How can a small helical protein grip a surface where greasy side chains lie among charged ones? The site here, on a type II toxin-antitoxin system RelE/ParE family toxin from Lactobacillaceae, mixes hydrophobic groups with acids, bases and exposed backbone, and any polar group a binder covers needs a partner to replace water. All structures and binding effects described here are predictions, with no measurement behind them.

The target sequence: MVYEVVPSNQVRRYLKKLKERPLKQTFVTIIYDLIANTPTAGNQKKGDLAGIYVRSFKYKGTQYRIAYTITTQRLVLLLIAGTHENFYQQLRSYLSENHTLSN

The starting binder, a 90-residue minibinder: QNEEESDEKLVNLFIKLARRYFERNGPESAAKAMRRLLFMMITVFDGDKKEFRKLVKKIEKRFRKEFGGLSDEFVKLIEEYFDEAEKEAQ

A model of the two together, with the target as the first chain:
């Protein structure tokens, strides 16, 4: 089974703003070939990020990351993409803005 | 800058995924997933709409060659999505 992929608006905007076409292509390949095919192979986060996976890759010496969740409907929801710098701070900010913080 | 090589890699990715989704998930699910991929590609690569339209035409030509003998409904749906993608790139 290959998972369907739904990217967030943050992911769409981030990829659109990248200047290098080969980097955009690498992102699309990672998302639709690797993440969609084997989403559980990503690095599963714990604690306040439980249920979130992160997949990383290097391009020209810079490490990039994609955060996503897996649903019971074989659907991957892409949350954010970016470089490794401040990635988890950005992820926490995204989650705070896009769901209720109350339990 | 090697846009022809980059284009061929994207064409190959689209065909690879279309085949994988069709074989593993069936034609209806495959069509939905391919539509999402195509519109993601529009969003990500829309900075040069002329070149993106060329890419869509390359993908469409390759798709018909690889899948033209398969389910007419699957092929028809994907061709409608190519038309949608070309409109969005304008």
């Amino acid at each position: 089974m290959v998972y369907e992929v739904v990217p967030s608006n943050q992911v769409r905007r981030y990829l659109k703003k990248l200047k290098e076409r080969p980097l955009k292509q690498t992102f699309v390949t990672i998302i639709y070939d690797l993440i969609a095919n084997t989403p559980t192979a990503g690095n599963q986060k714990k604690g306040d990020l439980a249920g979130i996976y992160v997949r990383s890759f290097k391009y020209k010496g810079t490490q990039y990351r994609i955060a996503y969740t897996i649903t019971t409907q074989r659907l991957v929801l892409l949350l954010i993409a970016g470089t490794h710098e401040n990635f988890y701070q950005q992820l926490r900010s995204y989650l705070s803005e896009n769901h209720t913080l109350s339990n | 800058q090697n846009e022809e090589e980059s284009d061929e890699k994207l064409v190959n990715l689209f065909i690879k995924l279309a085949r994988r989704y069709f074989e593993r998930n069936g034609p209806e699910s495959a069509a939905k997933a391919m539509r999402r991929l195509l519109f993601m590609m529009i969003t990500v690569f829309d900075g040069d709409k002329k070149e993106f339209r060329k890419l869509v035409k390359k993908i469409e030509k390759r798709f018909r060659k690889e899948f033209g003998g398969l389910s007419d409904e699957f092929v028809k749906l994907i061709e409608e999505y190519f038309d949608e993608a070309e409109k969005e790139a304008q």

The binder's first helix lies along the target's Q25, V28, Y32 and D33 and reaches V2 near the chain's start. Its second helix runs from the target's strand at E4 to P7 toward L15 and K24. Each variant is built on and compared with the working design, the best so far.

What does M40Y, in the binder's second helix, do? Predicted affinity falls sharply, and the starting design stays. Methionine rests against the target's P7 and Y32, and so does tyrosine, so the contacts alone don't explain the drop. A rigid ring tipped with a hydroxyl may be hard to accommodate there.

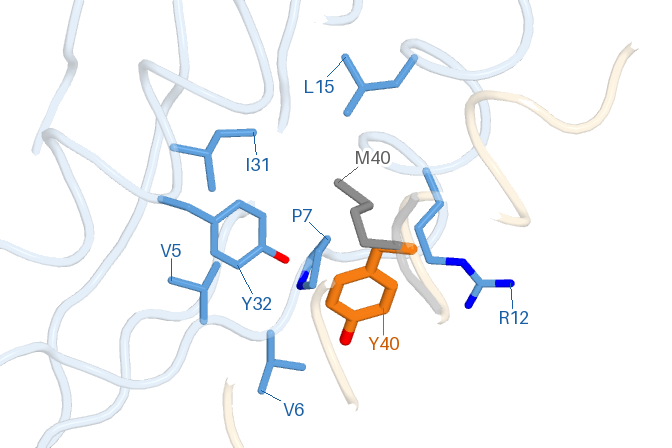
M40Y near the target's P7 and Y32, with the old side chain gray, the new one orange and target residues blue. The close-ups each come from a single predicted structure, whose polar contacts are dashed; the text counts only contacts that most of the models share.

How do L17F, N25S, K32I and L37I fare together? The variant scores below the working design. Binder F17 and I37 still touch the target's Y32, and F17 adds D33. But S25, in the loop after the first helix, loses asparagine's contact with target M1 and its hydrogen bond to the V2 backbone, while I32 finds no steady partner. No single swap can be blamed.

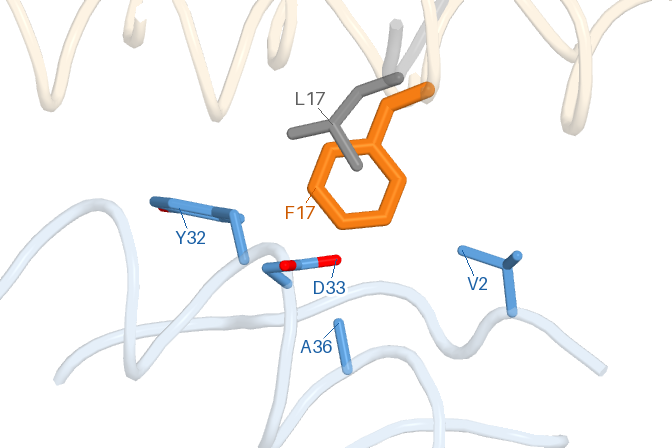
L17F beside the target's V2, Y32, D33 and A36.

What about L37E, in the second helix? The modelled interaction gets much weaker. Leucine lies against the target's Y32; with glutamate, the binder has no reliable placement at all. The likely reason is the cost of taking a charge out of water and pressing it against an aromatic ring.

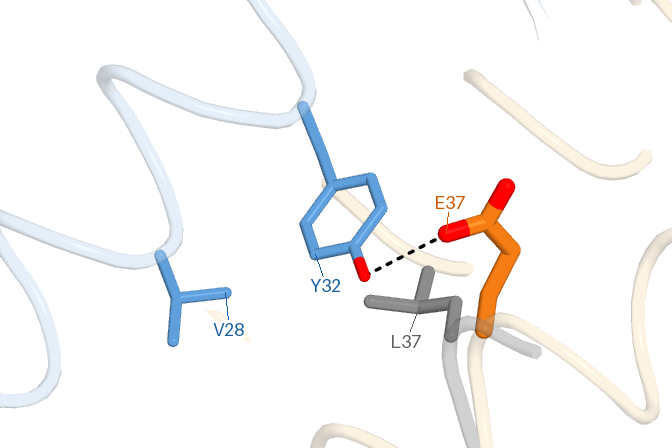
L37E with the target's V28 and Y32.

And K32R, earlier in that helix? This swap is expected to enhance affinity, and it joins the working design. Lysine only grazes the target's E4, whereas arginine lies along it and forms a salt bridge. Its broad, flat guanidinium group probably meets the carboxylate more readily.

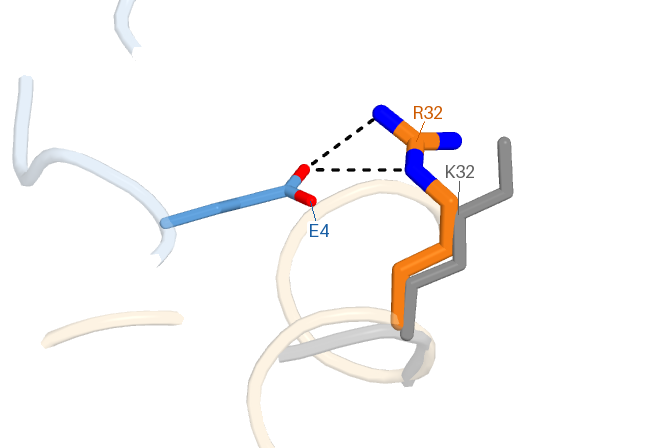
K32R beside the target's E4.

What happens with V44I, near the end of the second helix? Predicted affinity is essentially unchanged, so valine stays. Both residues touch the target's L15 and hydrogen-bond to K24 through their backbone, while isoleucine trades side-chain contact with K24 for K16. The extra carbon seems to be tolerated without adding anything.

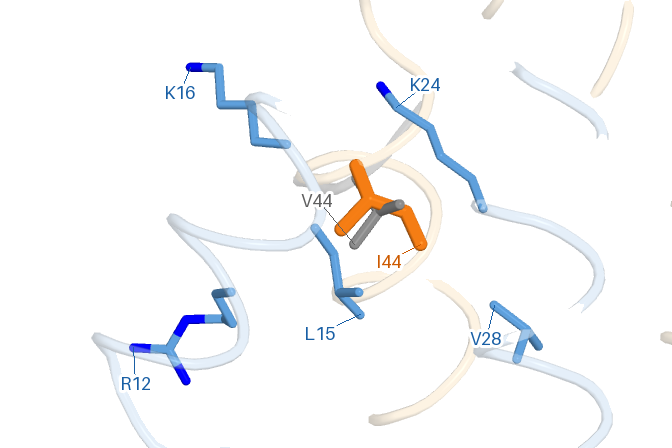
V44I among the target's R12, L15, K16, K24 and V28.

How does the pair R24K and N25D, where the first helix ends, compare? It is expected to reduce affinity and is set aside. Binder R24 touches the target's V2 and hydrogen-bonds to N37, but lysine merely brushes M1 and V2. Aspartate keeps the M1 contact yet loses the bond to the V2 backbone, perhaps because it lacks asparagine's hydrogen-bond donor.

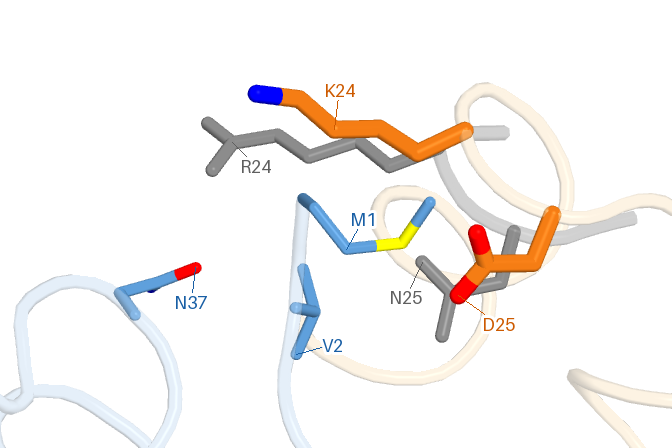
R24K and N25D near the target's M1, V2 and N37.

What follows from S29D with R32G, both in the second helix? Predicted affinity falls steeply, and the complex no longer settles into a trustworthy arrangement. In the working design, binder S29 hydrogen-bonds to the target's E4 and R32 pairs with its charge. The swaps put an acid near that acid and remove its positive partner; glycine may also loosen the helix.

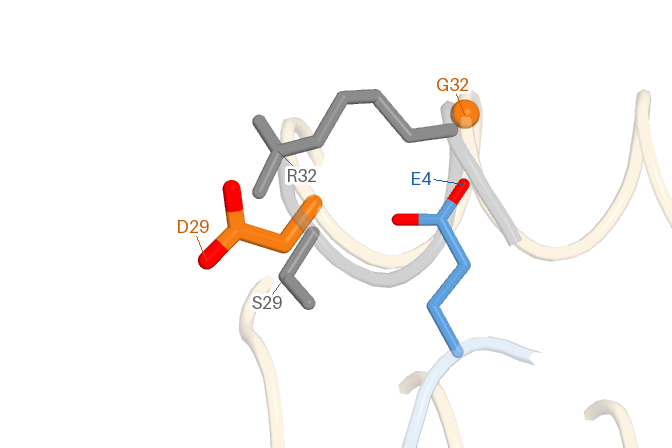
R32G and S29D with the target's E4.

What do R24N, N25L, A33N and T43I do as a set? The modelled interaction gets stronger, and all four are carried forward. In the second helix, N33 hydrogen-bonds to the target's E4 and V5 backbone, where alanine hardly made contact. I43 extends threonine's contact with target R12 to L15 and K16, and its backbone bonds to K24. These gains plausibly outweigh the hydrogen bonds given up at binder positions 24 and 25 and the lost salt bridge from binder D7 to target R21, though the credit cannot be divided.

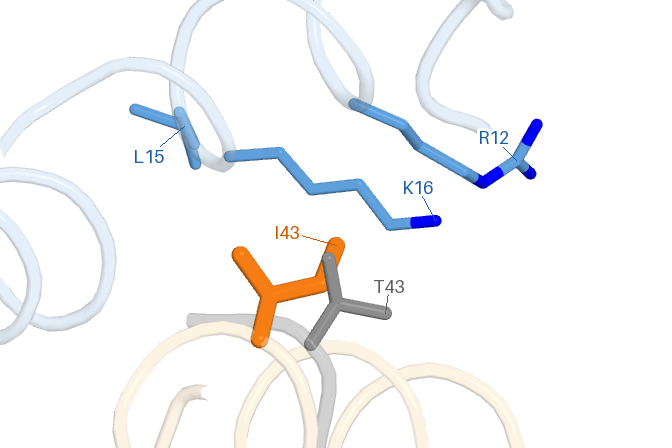
T43I by the target's R12, L15 and K16, with the old binder laid onto the new pose.

Where do E3S, Y21R, L25Y and F45L lead? This variant scores far below the working design. In the first helix, Y21 nestles against the target's V2 and Y3 and hydrogen-bonds to the Y3 backbone; arginine only skims that stretch. Binder Y25 meets target R74, L45 bonds to target R21 through its backbone, and position 3 has no steady contact either way. New salt bridges to target R21 appear, but a looser hold on the target's first residues may matter more.

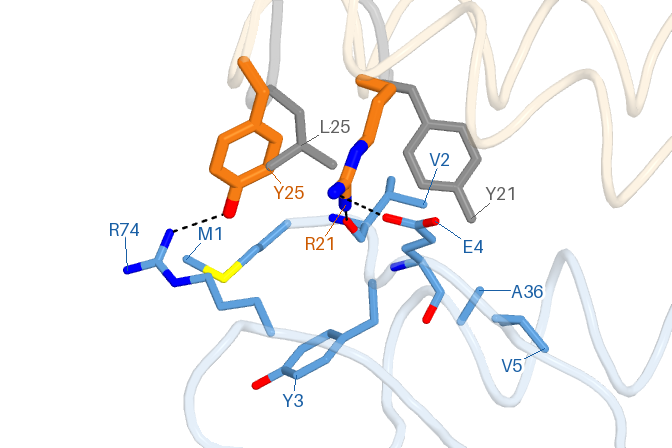
Y21R and L25Y near the target's M1 to V5, A36 and R74.

What is the effect of R20L, R32K, N33A and V44I? Predicted affinity falls, and none is kept. Binder L20 exchanges a hydrogen bond to the target's N37 for contact with V2, and I44 keeps valine's neighbours. Returning to K32 and A33 removes the salt bridge and hydrogen bonds to target E4 and V5. That probably contributes, since lysine already fared worse than arginine alone.

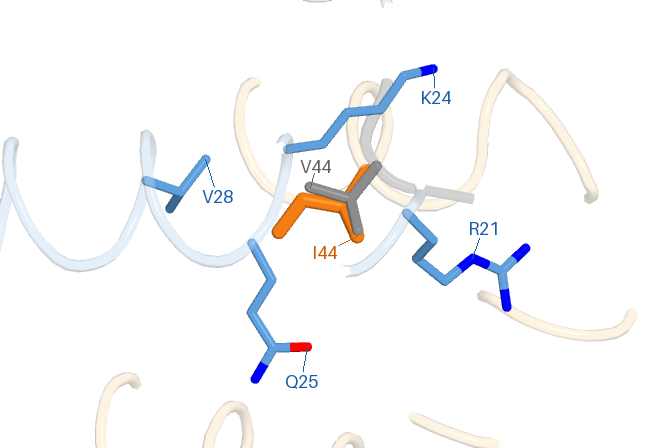
V44I among the target's R21, K24, Q25 and V28.

How about L17I and R20N, in the first helix? Together they are expected to reduce affinity, so the working design stands. The direct contacts offer little explanation: I17 still touches the target's Y32, and N20 still bonds to N37 while adding V2. Nearby, binder Y21 loses its bond to the target's Y3 backbone, which may reflect a shift in how the helix sits.

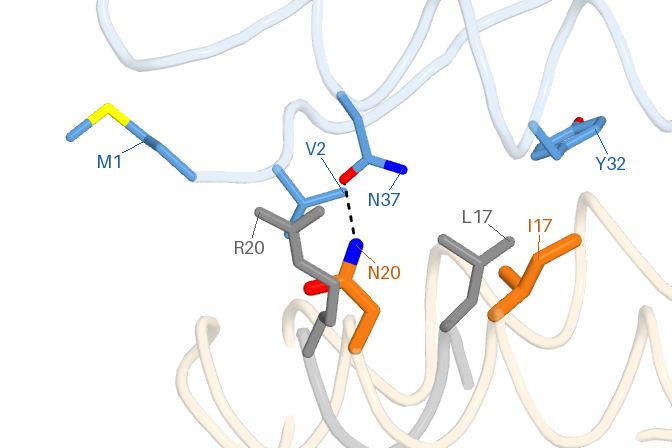
R20N and L17I with the target's M1, V2, Y32 and N37.

What comes of combining L17R, R36I, M40F and V44I? The variant scores about level with the working design and is not adopted. Binder R17 adds hydrogen bonds to the target's Y3 backbone and N37, and F40 spreads beyond P7 and Y32 to L15, V28 and I31. However, I36 gives up a salt bridge to target E4, and binder K16 loses its own to D33. Gains and losses may cancel. An aromatic ring at position 40 is evidently tolerable in this company.

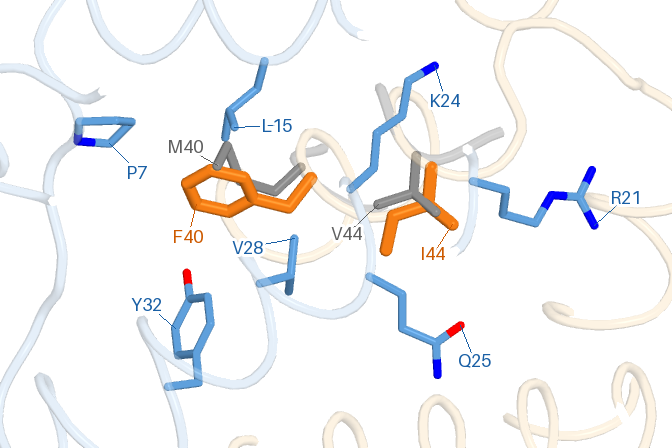
M40F and V44I near the target's P7, L15, K24, V28 and Y32.

How do L10M, L13N, K16H and V44M perform? The modelled interaction weakens greatly, and all are discarded. In the first helix, M10 keeps the target's Q25, but N13 loses leucine's contact with Y32 and H16 loses the salt bridge to D33. M44 shifts toward target L15, which binder I43 no longer touches. Losing both a hydrophobic contact and a charge pair is a plausible cause.

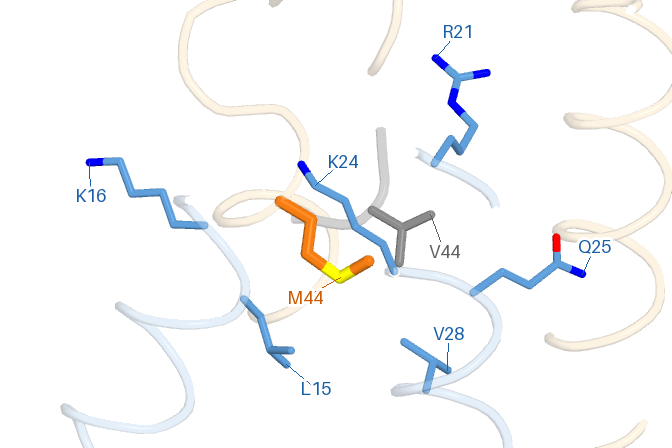
V44M among the target's L15, K16, R21, K24, Q25 and V28.

What does V44N do alone? Predicted affinity falls a long way, so valine remains. Valine fits among the target's R21, K24, Q25 and V28, whereas asparagine keeps only K24. Given that isoleucine is tolerated, this spot seems to favor a branched hydrocarbon, which can lie against the carbon stems of those polar side chains.

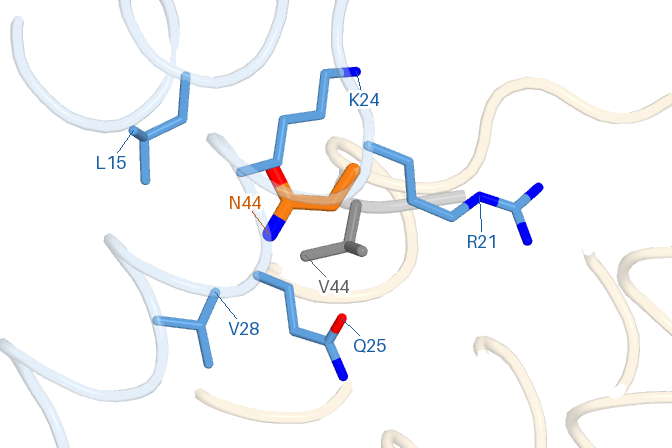
V44N with the target's L15, R21, K24, Q25 and V28.

And N33R, facing the target's strand? It scores below the working design and is dropped. Arginine forms a salt bridge with the target's E4, but asparagine's bond to the V5 backbone goes, as does the bridge from binder R32. The new charge appears to displace its neighbour while sacrificing a backbone contact.

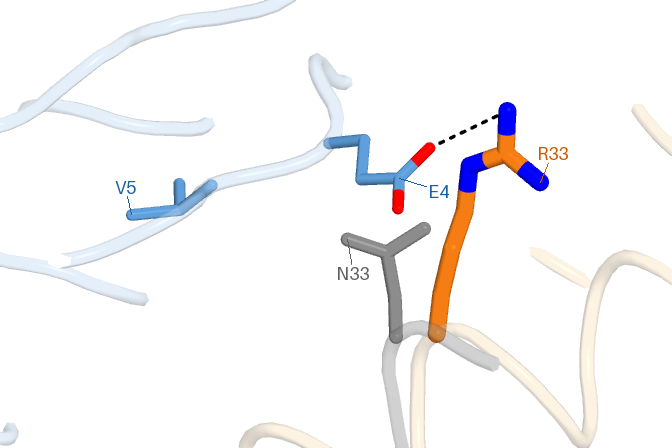
N33R beside the target's E4 and V5.

What changes with Y21F, in the first helix? The swap is expected to reduce affinity, and tyrosine is retained. Phenylalanine still touches the target's V2 but loses both the contact with Y3 and the hydrogen bond to its backbone. Since the residues differ only by a hydroxyl, that group probably helps anchor the ring.

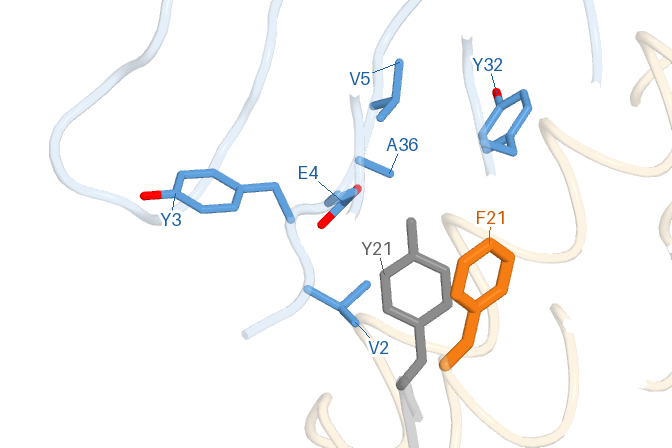
Y21F near the target's V2 to V5, Y32 and A36.

How does L13M, in the same helix, turn out? Predicted affinity holds steady, and leucine stays. Methionine keeps the contacts with the target's Y32 and D33 and adds T29. Either hydrophobic side chain seems adequate, and the wider reach brings no clear benefit.

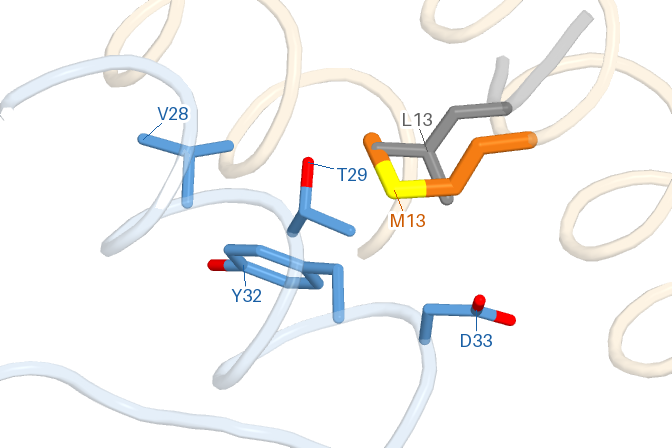
L13M with the target's V28, T29, Y32 and D33.

What about L17R with F45Y, one in each helix? Predicted affinity rises, and both enter the working design. Binder R17 lies against the target's Y32 as leucine did, and adds hydrogen bonds to the Y32 backbone and N37. Its long stem and polar tip seem suited to this mixed patch. Y45 touches target R21 just as phenylalanine did. The contacts point toward arginine, but neither swap is tested alone.

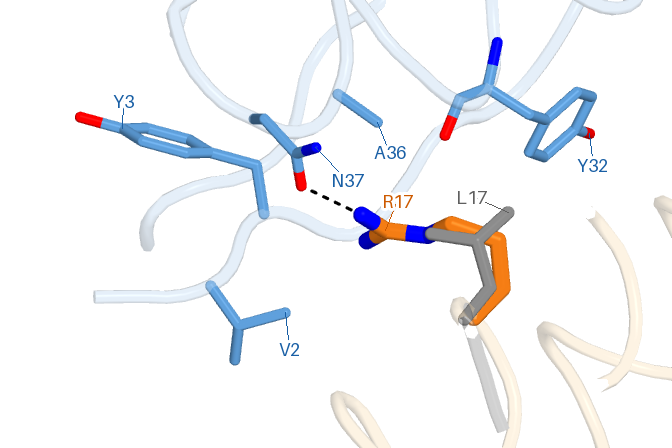
L17R among the target's V2, Y3, Y32, A36 and N37.

What does D46F, in the loop after the second helix, do? The modelled interaction gets weaker, so aspartate stays. Aspartate sits at the fringe of the target's K16 and K24. Phenylalanine touches that K16 more fully, but removes a negative charge near both lysines, which may be the cost. Binder N33 also loses its bond to the target's V5 backbone.

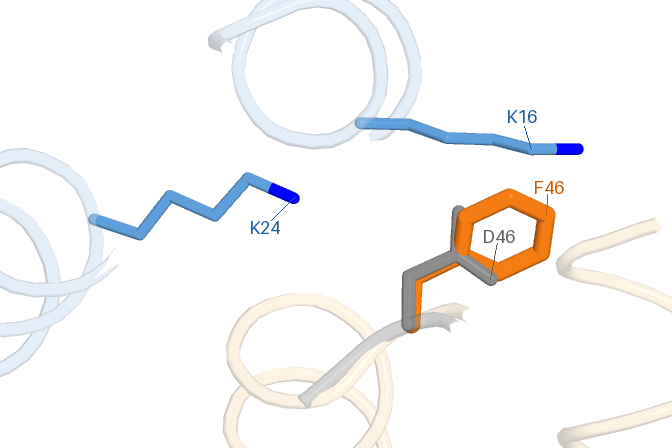
D46F beside the target's K16 and K24.

The best design overall carries L17R, R24N, N25L, K32R, A33N, T43I and F45Y. It scores far above the start, and its interface is predicted with confidence.

Its sequence: QNEEESDEKLVNLFIKRARRYFENLGPESAARNMRRLLFMMIIVYDGDKKEFRKLVKKIEKRFRKEFGGLSDEFVKLIEEYFDEAEKEAQ

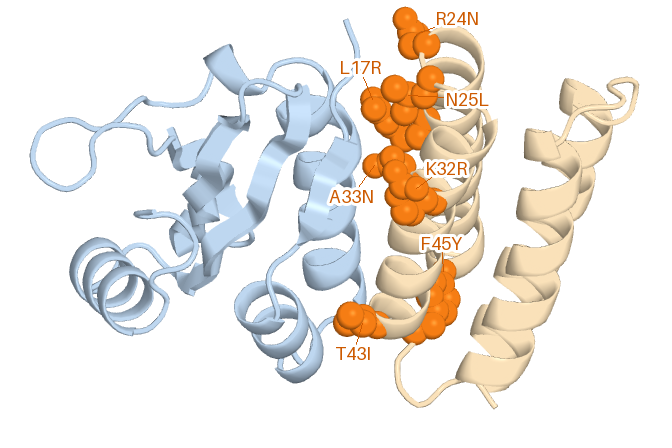
The whole final complex, with the target pale blue, the binder pale orange and side chains that differ from the start as orange spheres.

So what does this target want from a binder? The predictions favor hydrophobic side chains at binder positions 13 and 37 against the target's Y32, methionine at 40 against P7, and valine or isoleucine at 44 by K24. Isoleucine at 43 suits the patch around target L15, though it arrives with other swaps.

Around this core, they favor well-placed polar groups: binder Y21 and N33 bonding to the target's exposed backbone, R32 pairing with target E4, and K16 with target D33. Binder R17 bridging the target's Y32 and N37 also looks useful, although its contribution is not isolated.

The predictions argue against an acid at binder position 37, tyrosine at 40, asparagine at 44, phenylalanine at 21 or 46, and stripping target E4 of its partners. Extra contacts alone do not guarantee higher predicted affinity, especially when they cost a hydrogen bond to the target's backbone.